Mutating a nanobody against the RWD domain of rat RWD domain-containing protein 3

The target is the RWD domain of RWD domain-containing protein 3 from Rattus norvegicus: QELSALAAIFCGPHEWEMLSCSETDGAVFRIHTTAEGLAGEDVPLELAFHLPAGYPSCLPGISVNSERLTRAQCVTVKEKLLGEARRLLSEPMVHELVLWTQQNLRHI

The starting nanobody, numbered sequentially rather than by an antibody scheme, is: QLQLVESGGGLVQAGGSLRLSCTASGSARVMGWFRQGPGKEREFVAVIQIEKGVTYYVDSVKGRFTISRDNAKNTLYLQMNSLKSEDTAVYYCAAKGEYSTRFSYWGKGTRVTVSS

Backbone model:
């Protein structure tokens, strides 16, 4: 239900990419997006999610990649996203995490 | 340049209902509602993918709020039932730009106050 909604909502070219889905290992997918930078510019981001079988009662796996960020910056964004995910436990959260990133990258 | 105008906000007792409307000056593939309560950051409420009618809601409003679209009138709705005091906020209509995952078009908002 969350996965099909996300695929429909992230409907632009190359925005959504399902990598794997199984009952035992959960779902792995990528969302390609942009976030607002300090000067209002578009900063391209790749957010990869692993939703294990216990999700959303447990945290998702999160990876952050961008040509515009250093590895240290990507780790910082991941850590902040995991903090937000802890606040959202027990509920489907991926759309909210993507929105949070888009709006808050310039503050990190 | 897409323009969005909300209406339908007001004062309502807890447990009551209200329907918000948003007229758009053009088309968008994805539209939604956000809200900002007093002293809080703006938060996501609901989204609809216009062509397929697929919807997604923040958990706190599931079963109480319904997002819908009248394509002939180019109008987005938010039906709000079983309202609670925590639903008090300024509600914003928003739309994604073409080829963007970000909501880049925003209305000015309509105020909803839920009294106990």

Every structure and binding outcome here is a computer prediction, and none has been measured.

Q: The nanobody's Lys96, at the start of CDR3, only grazes target Ile9 and Phe10. What does isoleucine in place of Lys96 do?

A: It is expected to hurt, and the starting design remains the parent sequence. The mutant has no reliable modelled pose, and the lysine's faint contacts do not explain the loss.

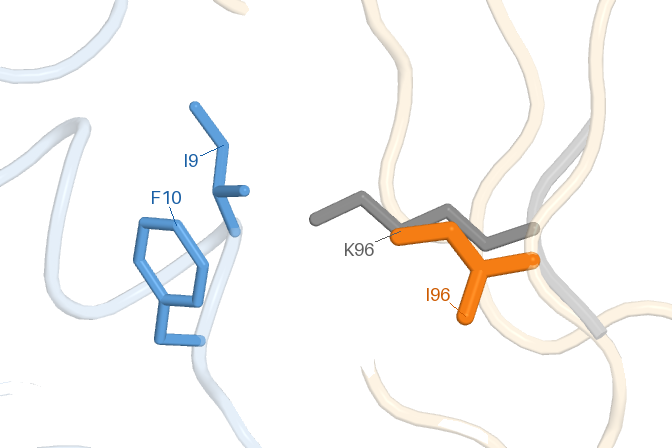
Isoleucine in place of Lys96 near target Ile9 and Phe10, with the old side chain gray, the new one orange and target residues blue. The close-ups each come from a single predicted structure, whose polar contacts are dashed; the text goes by what most predictions agree on, which may be fewer bonds.

Q: In CDR3, Thr101 touches target Glu15 and hydrogen-bonds to target Thr33 and Gln102. Arg102 lies along the target strand from Thr34 to Glu36 and forms a salt bridge with target Asp42. What about alanine in place of Thr101 and phenylalanine in place of Arg102?

A: Predicted affinity falls, and the pair is dropped. No dependable pose emerges. Alanine lacks the hydroxyl and phenylalanine the positive charge, so either could be responsible.

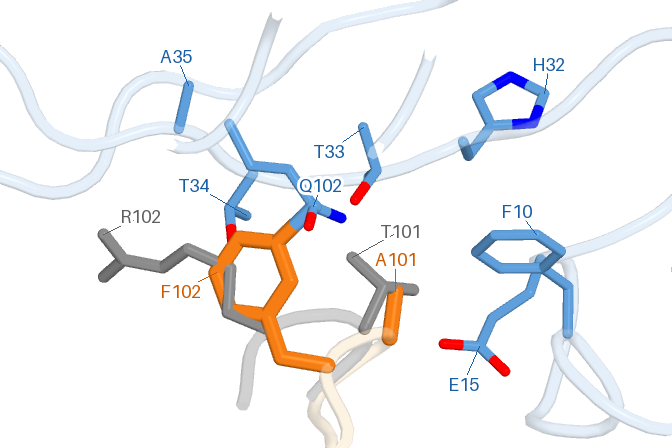
Alanine in place of Thr101 and phenylalanine in place of Arg102, with target Glu15, His32 to Ala35 and Gln102.

Q: Val30 in CDR1 brushes target Ile9 and Cys11, Gln49 in CDR2 rests on target Ala8, and Ser100 has no stable contact. How does a trial with alanine in place of Val30, asparagine in place of Gln49 and aspartate in place of Ser100 fare?

A: It is disfavored by the calculation, so the parent sequence stays. With an uncertain pose and three simultaneous mutations, the cause cannot be assigned.

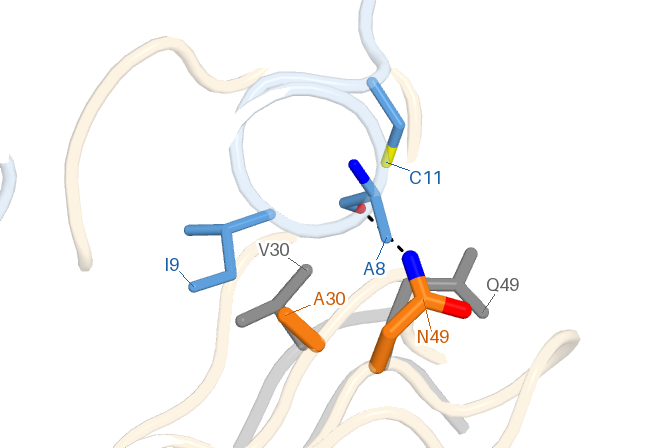
Asparagine in place of Gln49 and alanine in place of Val30, with target Ala8, Ile9 and Cys11.

Q: The nanobody's Phe103 sits against Leu99 on a target helix. What follows from tyrosine in place of Phe103?

A: The mutation is expected to help and enters the parent sequence. The ring still meets target Leu99. Its hydroxyl may suit the partly polar surroundings, though no new contact appears at this stage to explain the gain.

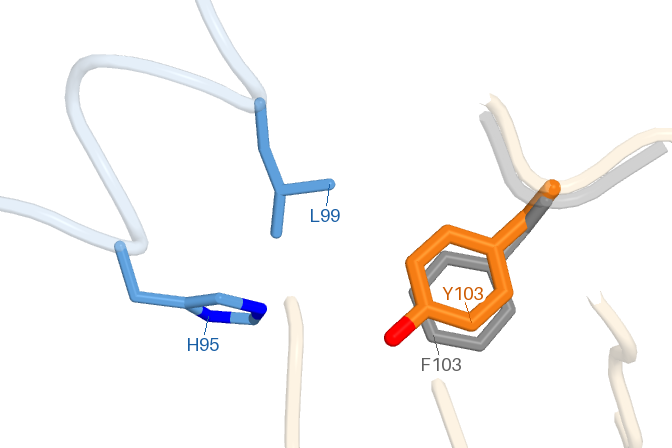
Tyrosine in place of Phe103, with target His95 and Leu99.

Q: Gln49 now touches target Ala8 and Cys11, while Lys52, also in CDR2, has no lasting partner. What happens with asparagine in place of both Gln49 and Lys52?

A: Predicted affinity rises, and both are carried forward. Asn49 rests on target Ala8 and hydrogen-bonds to its backbone, while Asn52 just reaches the same residue. The shorter amide at 49 plausibly fits the end of this helix better, but removing the lysine may also contribute.

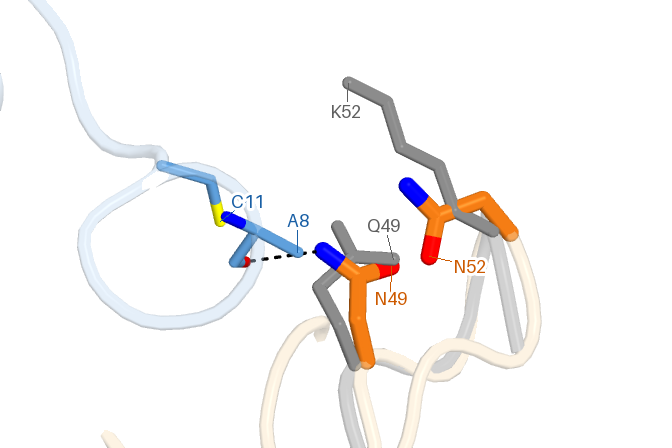
Asparagine in place of Gln49 and of Lys52, with target Ala8 and Cys11.

Q: Ile50 in CDR2 makes no consistent contact, and Tyr103 leans on target Leu99. What about valine in place of Ile50 with phenylalanine in place of Tyr103?

A: The result is about level by the score, and the parent sequence stands. Val50 stays out of contact and Phe103 keeps target Leu99. The nanobody's Arg29 gains a hold on target Cys11, while packing on target Ala8 and Ile9 thins. These shifts may balance, and the earlier advantage of tyrosine seems to depend on context.

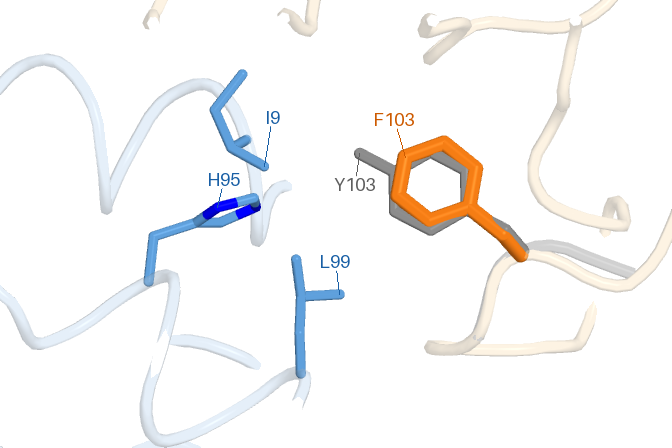
Phenylalanine in place of Tyr103, with target Ile9, His95 and Leu99.

Q: The nanobody's Thr55 skims target Ala5, its Glu98 has no regular partner, and its Ser100 skims target Glu15. What comes of proline in place of Thr55, tyrosine in place of Glu98 and threonine in place of Ser100?

A: This design is expected to be a stronger binder and becomes the parent sequence. Pro55 remains marginal, and neither Tyr98 nor Thr100 holds the target. Nanobody Val47 gains target His95 as Tyr56 loses target Ile9. The contacts offer little explanation, so an effect on loop shape or charge is only a guess.

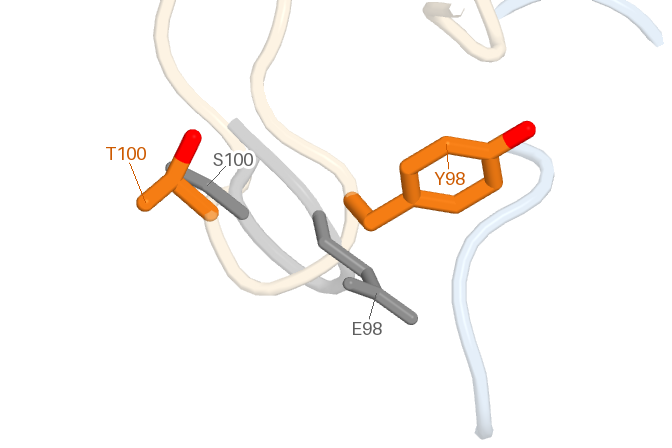
Threonine in place of Ser100 and tyrosine in place of Glu98, with no target residue near enough to draw.

Q: The nanobody's Thr101 lies against target Glu15 and Thr33, with hydrogen bonds to target Thr33, Thr34 and Gln102. What does tyrosine in place of Thr101 do?

A: Predicted affinity rises sharply, and the mutation is kept. Tyr101 gives up the bonds to target Thr33 and Thr34, but covers target Gly12, Glu15 and Thr33, bonds to the backbone of target Pro13 and retains its own backbone bond to target Gln102. Thr100 now pairs backbone to backbone with target Thr34, Arg29 reaches target Gly12, and Tyr56 regains target Ile9. The larger side chain probably fills the space between the target's loop and strand, seating CDR3 more snugly.

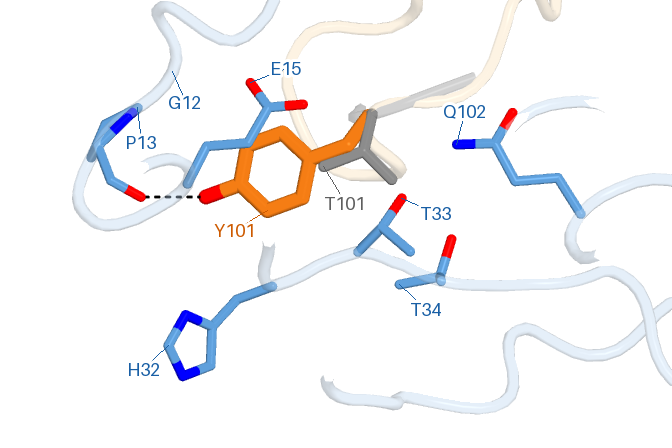
Tyrosine in place of Thr101, with target Gly12, Pro13, Glu15, His32 to Thr34 and Gln102.

Q: Tyr101 spans that loop and strand, while the nanobody's Ile48 hardly reaches target Ile9. How do methionine in place of Ile48 and leucine in place of Tyr101 compare?

A: Predicted affinity is about unchanged, and neither is adopted. Met48 stays peripheral. Leu101 loses the bond to target Pro13 but still covers target Glu15 and Thr33, and its backbone bonds to target Thr33 and Gln102. Arg102 loses some of its grip on the target strand. This suggests that bulk at 101 matters more than the tyrosine hydroxyl.

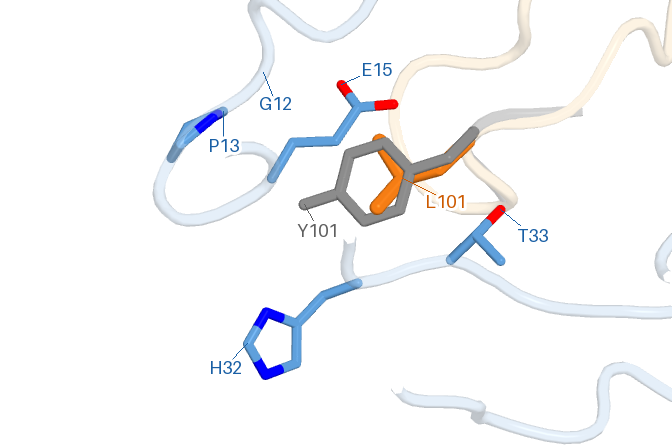
Leucine in place of Tyr101, with target Gly12, Pro13, Glu15, His32 and Thr33.

Q: Arg29 in CDR1 stretches over the target loop at Cys11, Gly12 and Pro13. What is the effect of isoleucine in place of Arg29?

A: The calculation has no real preference, so arginine stays. Ile29 touches only target Cys11, but Tyr98 picks up target Pro13 and Tyr101 adds target His32. Other residues apparently compensate, and the positive charge seems dispensable.

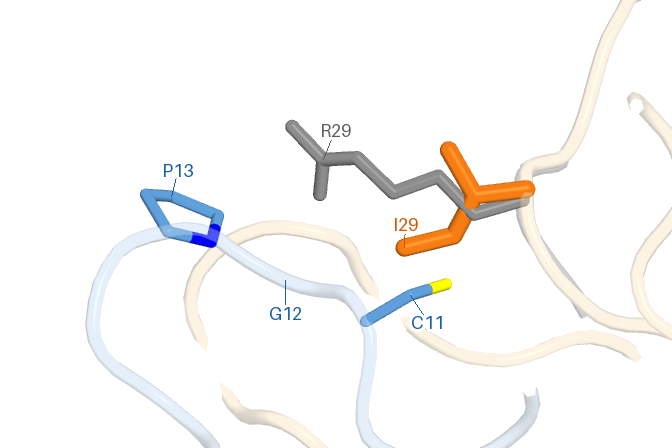
Isoleucine in place of Arg29, with target Cys11, Gly12 and Pro13.

Q: Val47, in the framework just before CDR2, contacts Ile9 and His95 on separate target helices. What about tryptophan in place of Val47?

A: It is far inferior by the score and is discarded. Trp47 lies on target Ala5, Ala8 and Ile9 but leaves target His95, and nanobody Tyr56 loses both target Ile9 and His95. The large indole probably crowds a spot that valine and Tyr56 already fill together.

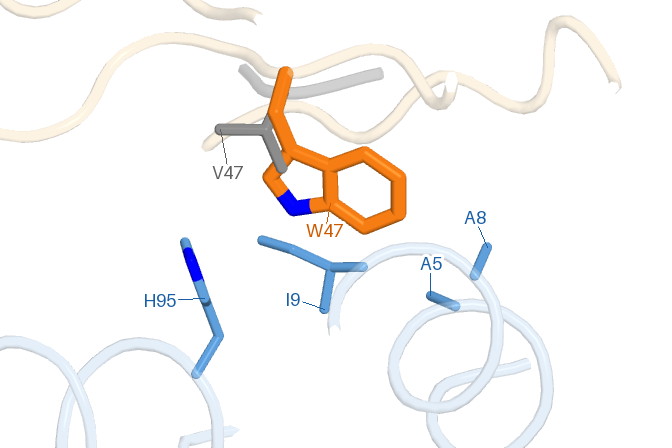
Tryptophan in place of Val47, with target Ala5, Ala8, Ile9 and His95.

Q: The nanobody's Asn52 makes only glancing contact with target Ala8. What changes with methionine in place of Asn52?

A: It is expected neither to help nor to hurt, and the parent sequence is retained. Met52 settles onto target Ala8, with small contact gains and losses elsewhere. The position probably lies at the rim, where added packing counts for little.

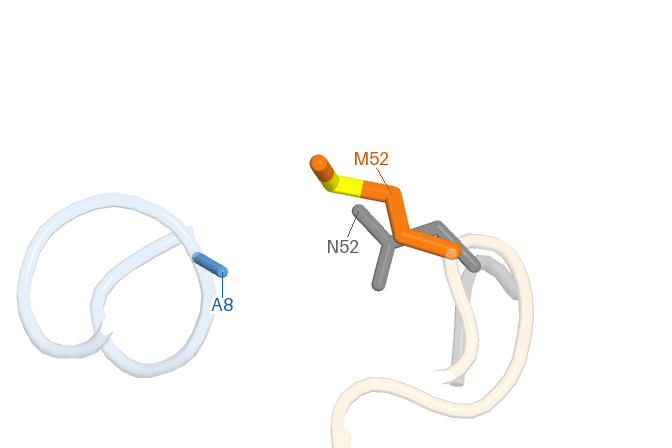
Methionine in place of Asn52, with target Ala8.

Q: The backbone of nanobody Thr100 bonds to target Thr34, and Tyr101 covers target Gly12, Glu15 and Thr33. What happens with aspartate in place of Thr100 and glycine in place of Tyr101?

A: The mutant is expected to be a weaker binder and is set aside. Backbone bonds to target Thr34 and Gln102 survive, but the backbone-to-backbone pairing and the ring's contacts vanish. Glycine likely leaves a gap and a looser loop, and aspartate may be unwelcome near the target's acidic residues. This trial cannot separate those effects.

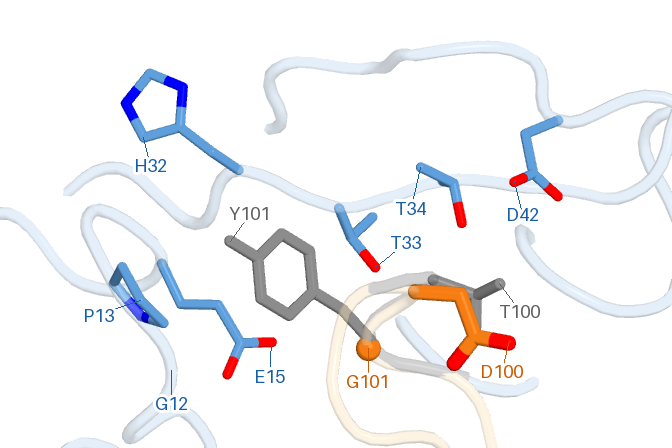
Glycine in place of Tyr101 and aspartate in place of Thr100, with target Gly12, Pro13, Glu15, Thr33, Thr34 and Asp42.

Q: The nanobody's Val47 touches target Ile9 and His95. Its Lys96 by now bonds to the backbone of target Ile9 and forms a salt bridge with target Glu15. What do glutamine in place of Val47 and histidine in place of Lys96 bring?

A: Predicted affinity falls steeply, and neither is kept. The nanobody shifts on the target. Gln47 touches target Ile9 and bonds to its backbone, His96 has no stable partner, and CDR1 loses contacts. Losing the salt bridge and putting an amide in a largely nonpolar spot are both plausible causes.

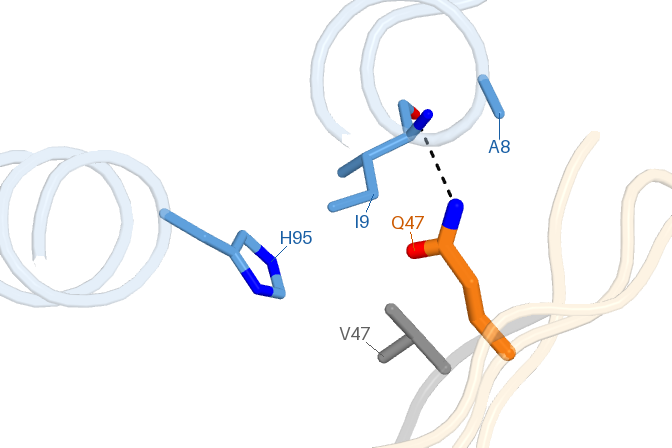
Glutamine in place of Val47, with target Ala8, Ile9 and His95.

Q: In CDR2, Asn49 and Val54 both rest on target Ala8, and Asn49 bonds to its backbone. How do phenylalanine in place of Asn49 and tyrosine in place of Val54 fare?

A: They are strongly disfavored by the calculation, leaving the parent sequence unchanged. Phe49 reaches target Ala8 and Cys11, and Tyr54 spreads over target Ser4, Ala5 and Ala8. However, the asparagine's hydrogen bond is gone, as is the backbone pairing of Thr100 with target Thr34. The rings may touch more of the helix at the cost of the fit elsewhere.

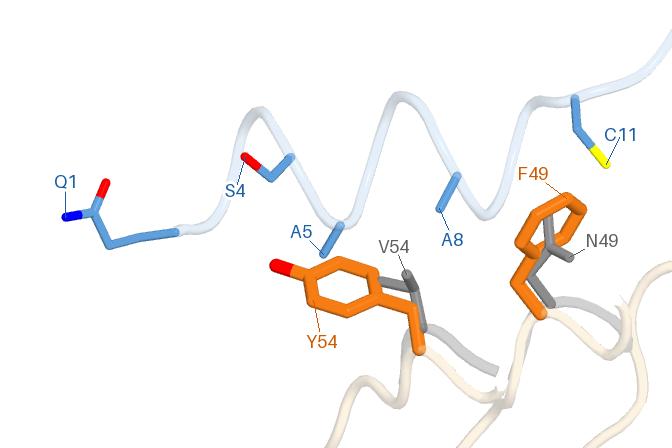
Tyrosine in place of Val54 and phenylalanine in place of Asn49, with target Ser4, Ala5, Ala8 and Cys11.

Q: The nanobody's Arg29 covers target Cys11 to Pro13, and its Tyr103 lies on target Leu99, now with a hydrogen bond to target His95. What about methionine in place of both Arg29 and Tyr103?

A: The pair is expected to hurt greatly and is dropped. There is no trustworthy pose to inspect. Since position 29 tolerates isoleucine, suspicion falls on the missing ring at 103, although that mutation is not tested alone.

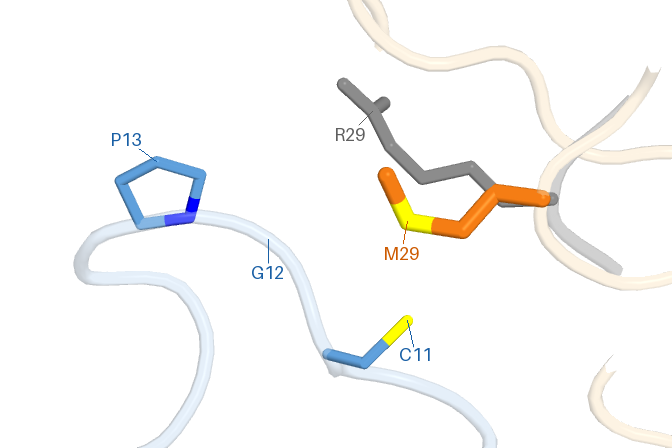
Methionine in place of Arg29, with target Cys11, Gly12 and Pro13.

Q: The nanobody's Arg102 hydrogen-bonds to target Thr34 and Ala35 and pairs with target Asp42, while Tyr103 engages target His95 and Leu99. What results from tyrosine in place of Arg102 and leucine in place of Tyr103?

A: This is expected to be a much weaker binder, so the parent sequence stays. The complex cannot be modelled with confidence. Tyrosine cannot supply the salt bridge and leucine lacks a flat aromatic face, and either loss could matter.

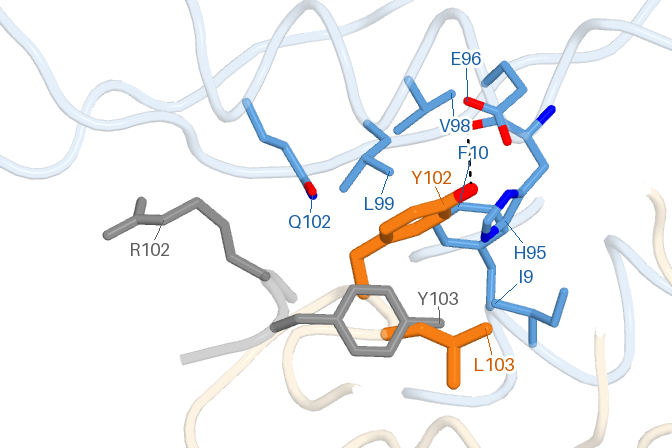
Tyrosine in place of Arg102 and leucine in place of Tyr103, with target Ile9, Phe10, His95, Leu99 and Gln102.

Q: Val30 in CDR1 sits against target Ile9. What does glutamate in place of Val30 do?

A: Predicted affinity falls a long way, and valine is retained. No convincing pose is found. A likely reason is the cost of burying a carboxylate beside a hydrocarbon side chain, near the end of a helix where backbone carbonyls would also repel it.

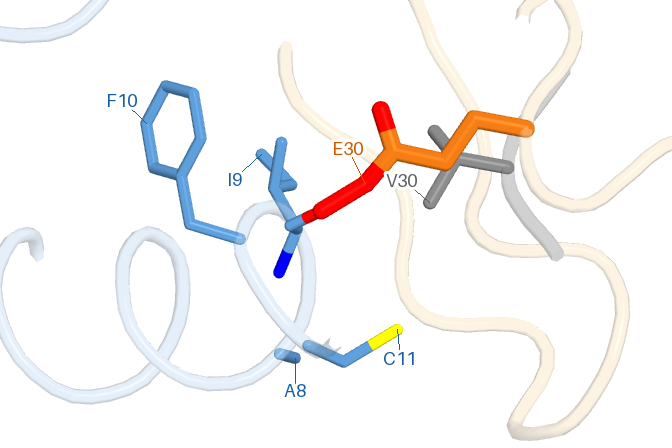
Glutamate in place of Val30, with target Ala8, Ile9, Phe10 and Cys11.

Q: The nanobody's Asn49 and Val54 meet target Ala8, and its Thr100 pairs with the backbone of target Thr34. What comes of isoleucine in place of Asn49, tyrosine in place of Val54 and histidine in place of Thr100?

A: The combination is far inferior by the score and is not adopted. Its pose is too uncertain to interpret. As in the earlier trial at 49 and 54, the amide is removed and a ring added beside the helix, which hints at a shared cause, though histidine may add to it.

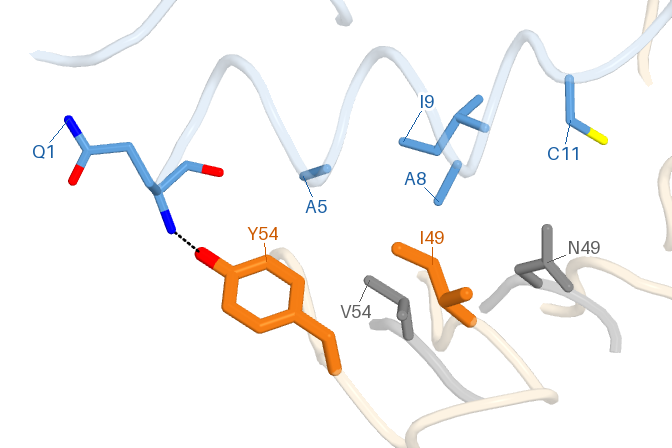
Isoleucine in place of Asn49 and tyrosine in place of Val54, with target Ala5, Ala8, Ile9 and Cys11.

The best design overall is the parent sequence established by tyrosine in place of Thr101: QLQLVESGGGLVQAGGSLRLSCTASGSARVMGWFRQGPGKEREFVAVINIENGVPYYVDSVKGRFTISRDNAKNTLYLQMNSLKSEDTAVYYCAAKGYYTYRYSYWGKGTRVTVSS

It differs from the start by carrying Asn49, Asn52, Pro55, Tyr98, Thr100, Tyr101 and Tyr103. It is expected to be a far stronger binder, and its interface is modelled with confidence.

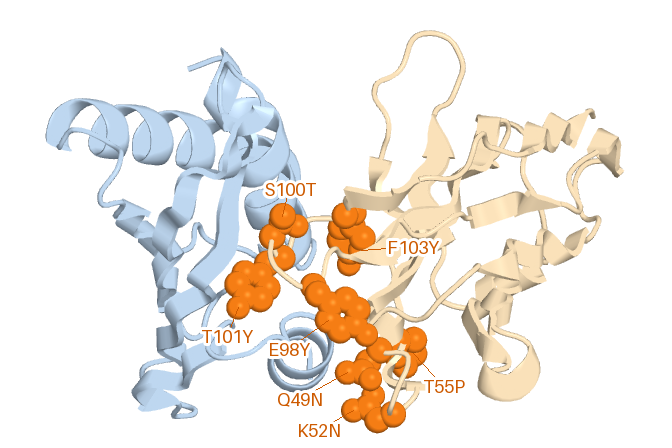
The whole final complex, with the target pale blue, the nanobody pale orange and the side chains that differ from the start as orange spheres.

Against this target, the predictions favor a CDR3 that pairs its backbone with target Thr34 at position 100 and places a bulky side chain at 101, where tyrosine gives the clearest single gain and leucine appears to serve too. They favor keeping Lys96 and Arg102 opposite target Glu15 and Asp42, and an aromatic ring at 103 that joins nanobody Phe34 and Phe44 around target Leu99.

Around target Ala8 and Ile9, the predictions favor compact residues: nonpolar valines at 30, 47 and 54, with room left for Tyr56, and an asparagine at 49 that can bond to the target backbone. Nanobody positions 29 and 52 look more forgiving. The calculation argues against a negative charge at 30, a large ring at 47 and replacing the lysine at 96. On the less direct evidence of combined mutations, it also disfavors hydrophobic replacements at 49 together with a ring at 54, a tiny residue at 101, and giving up the charge at 102 or the ring at 103.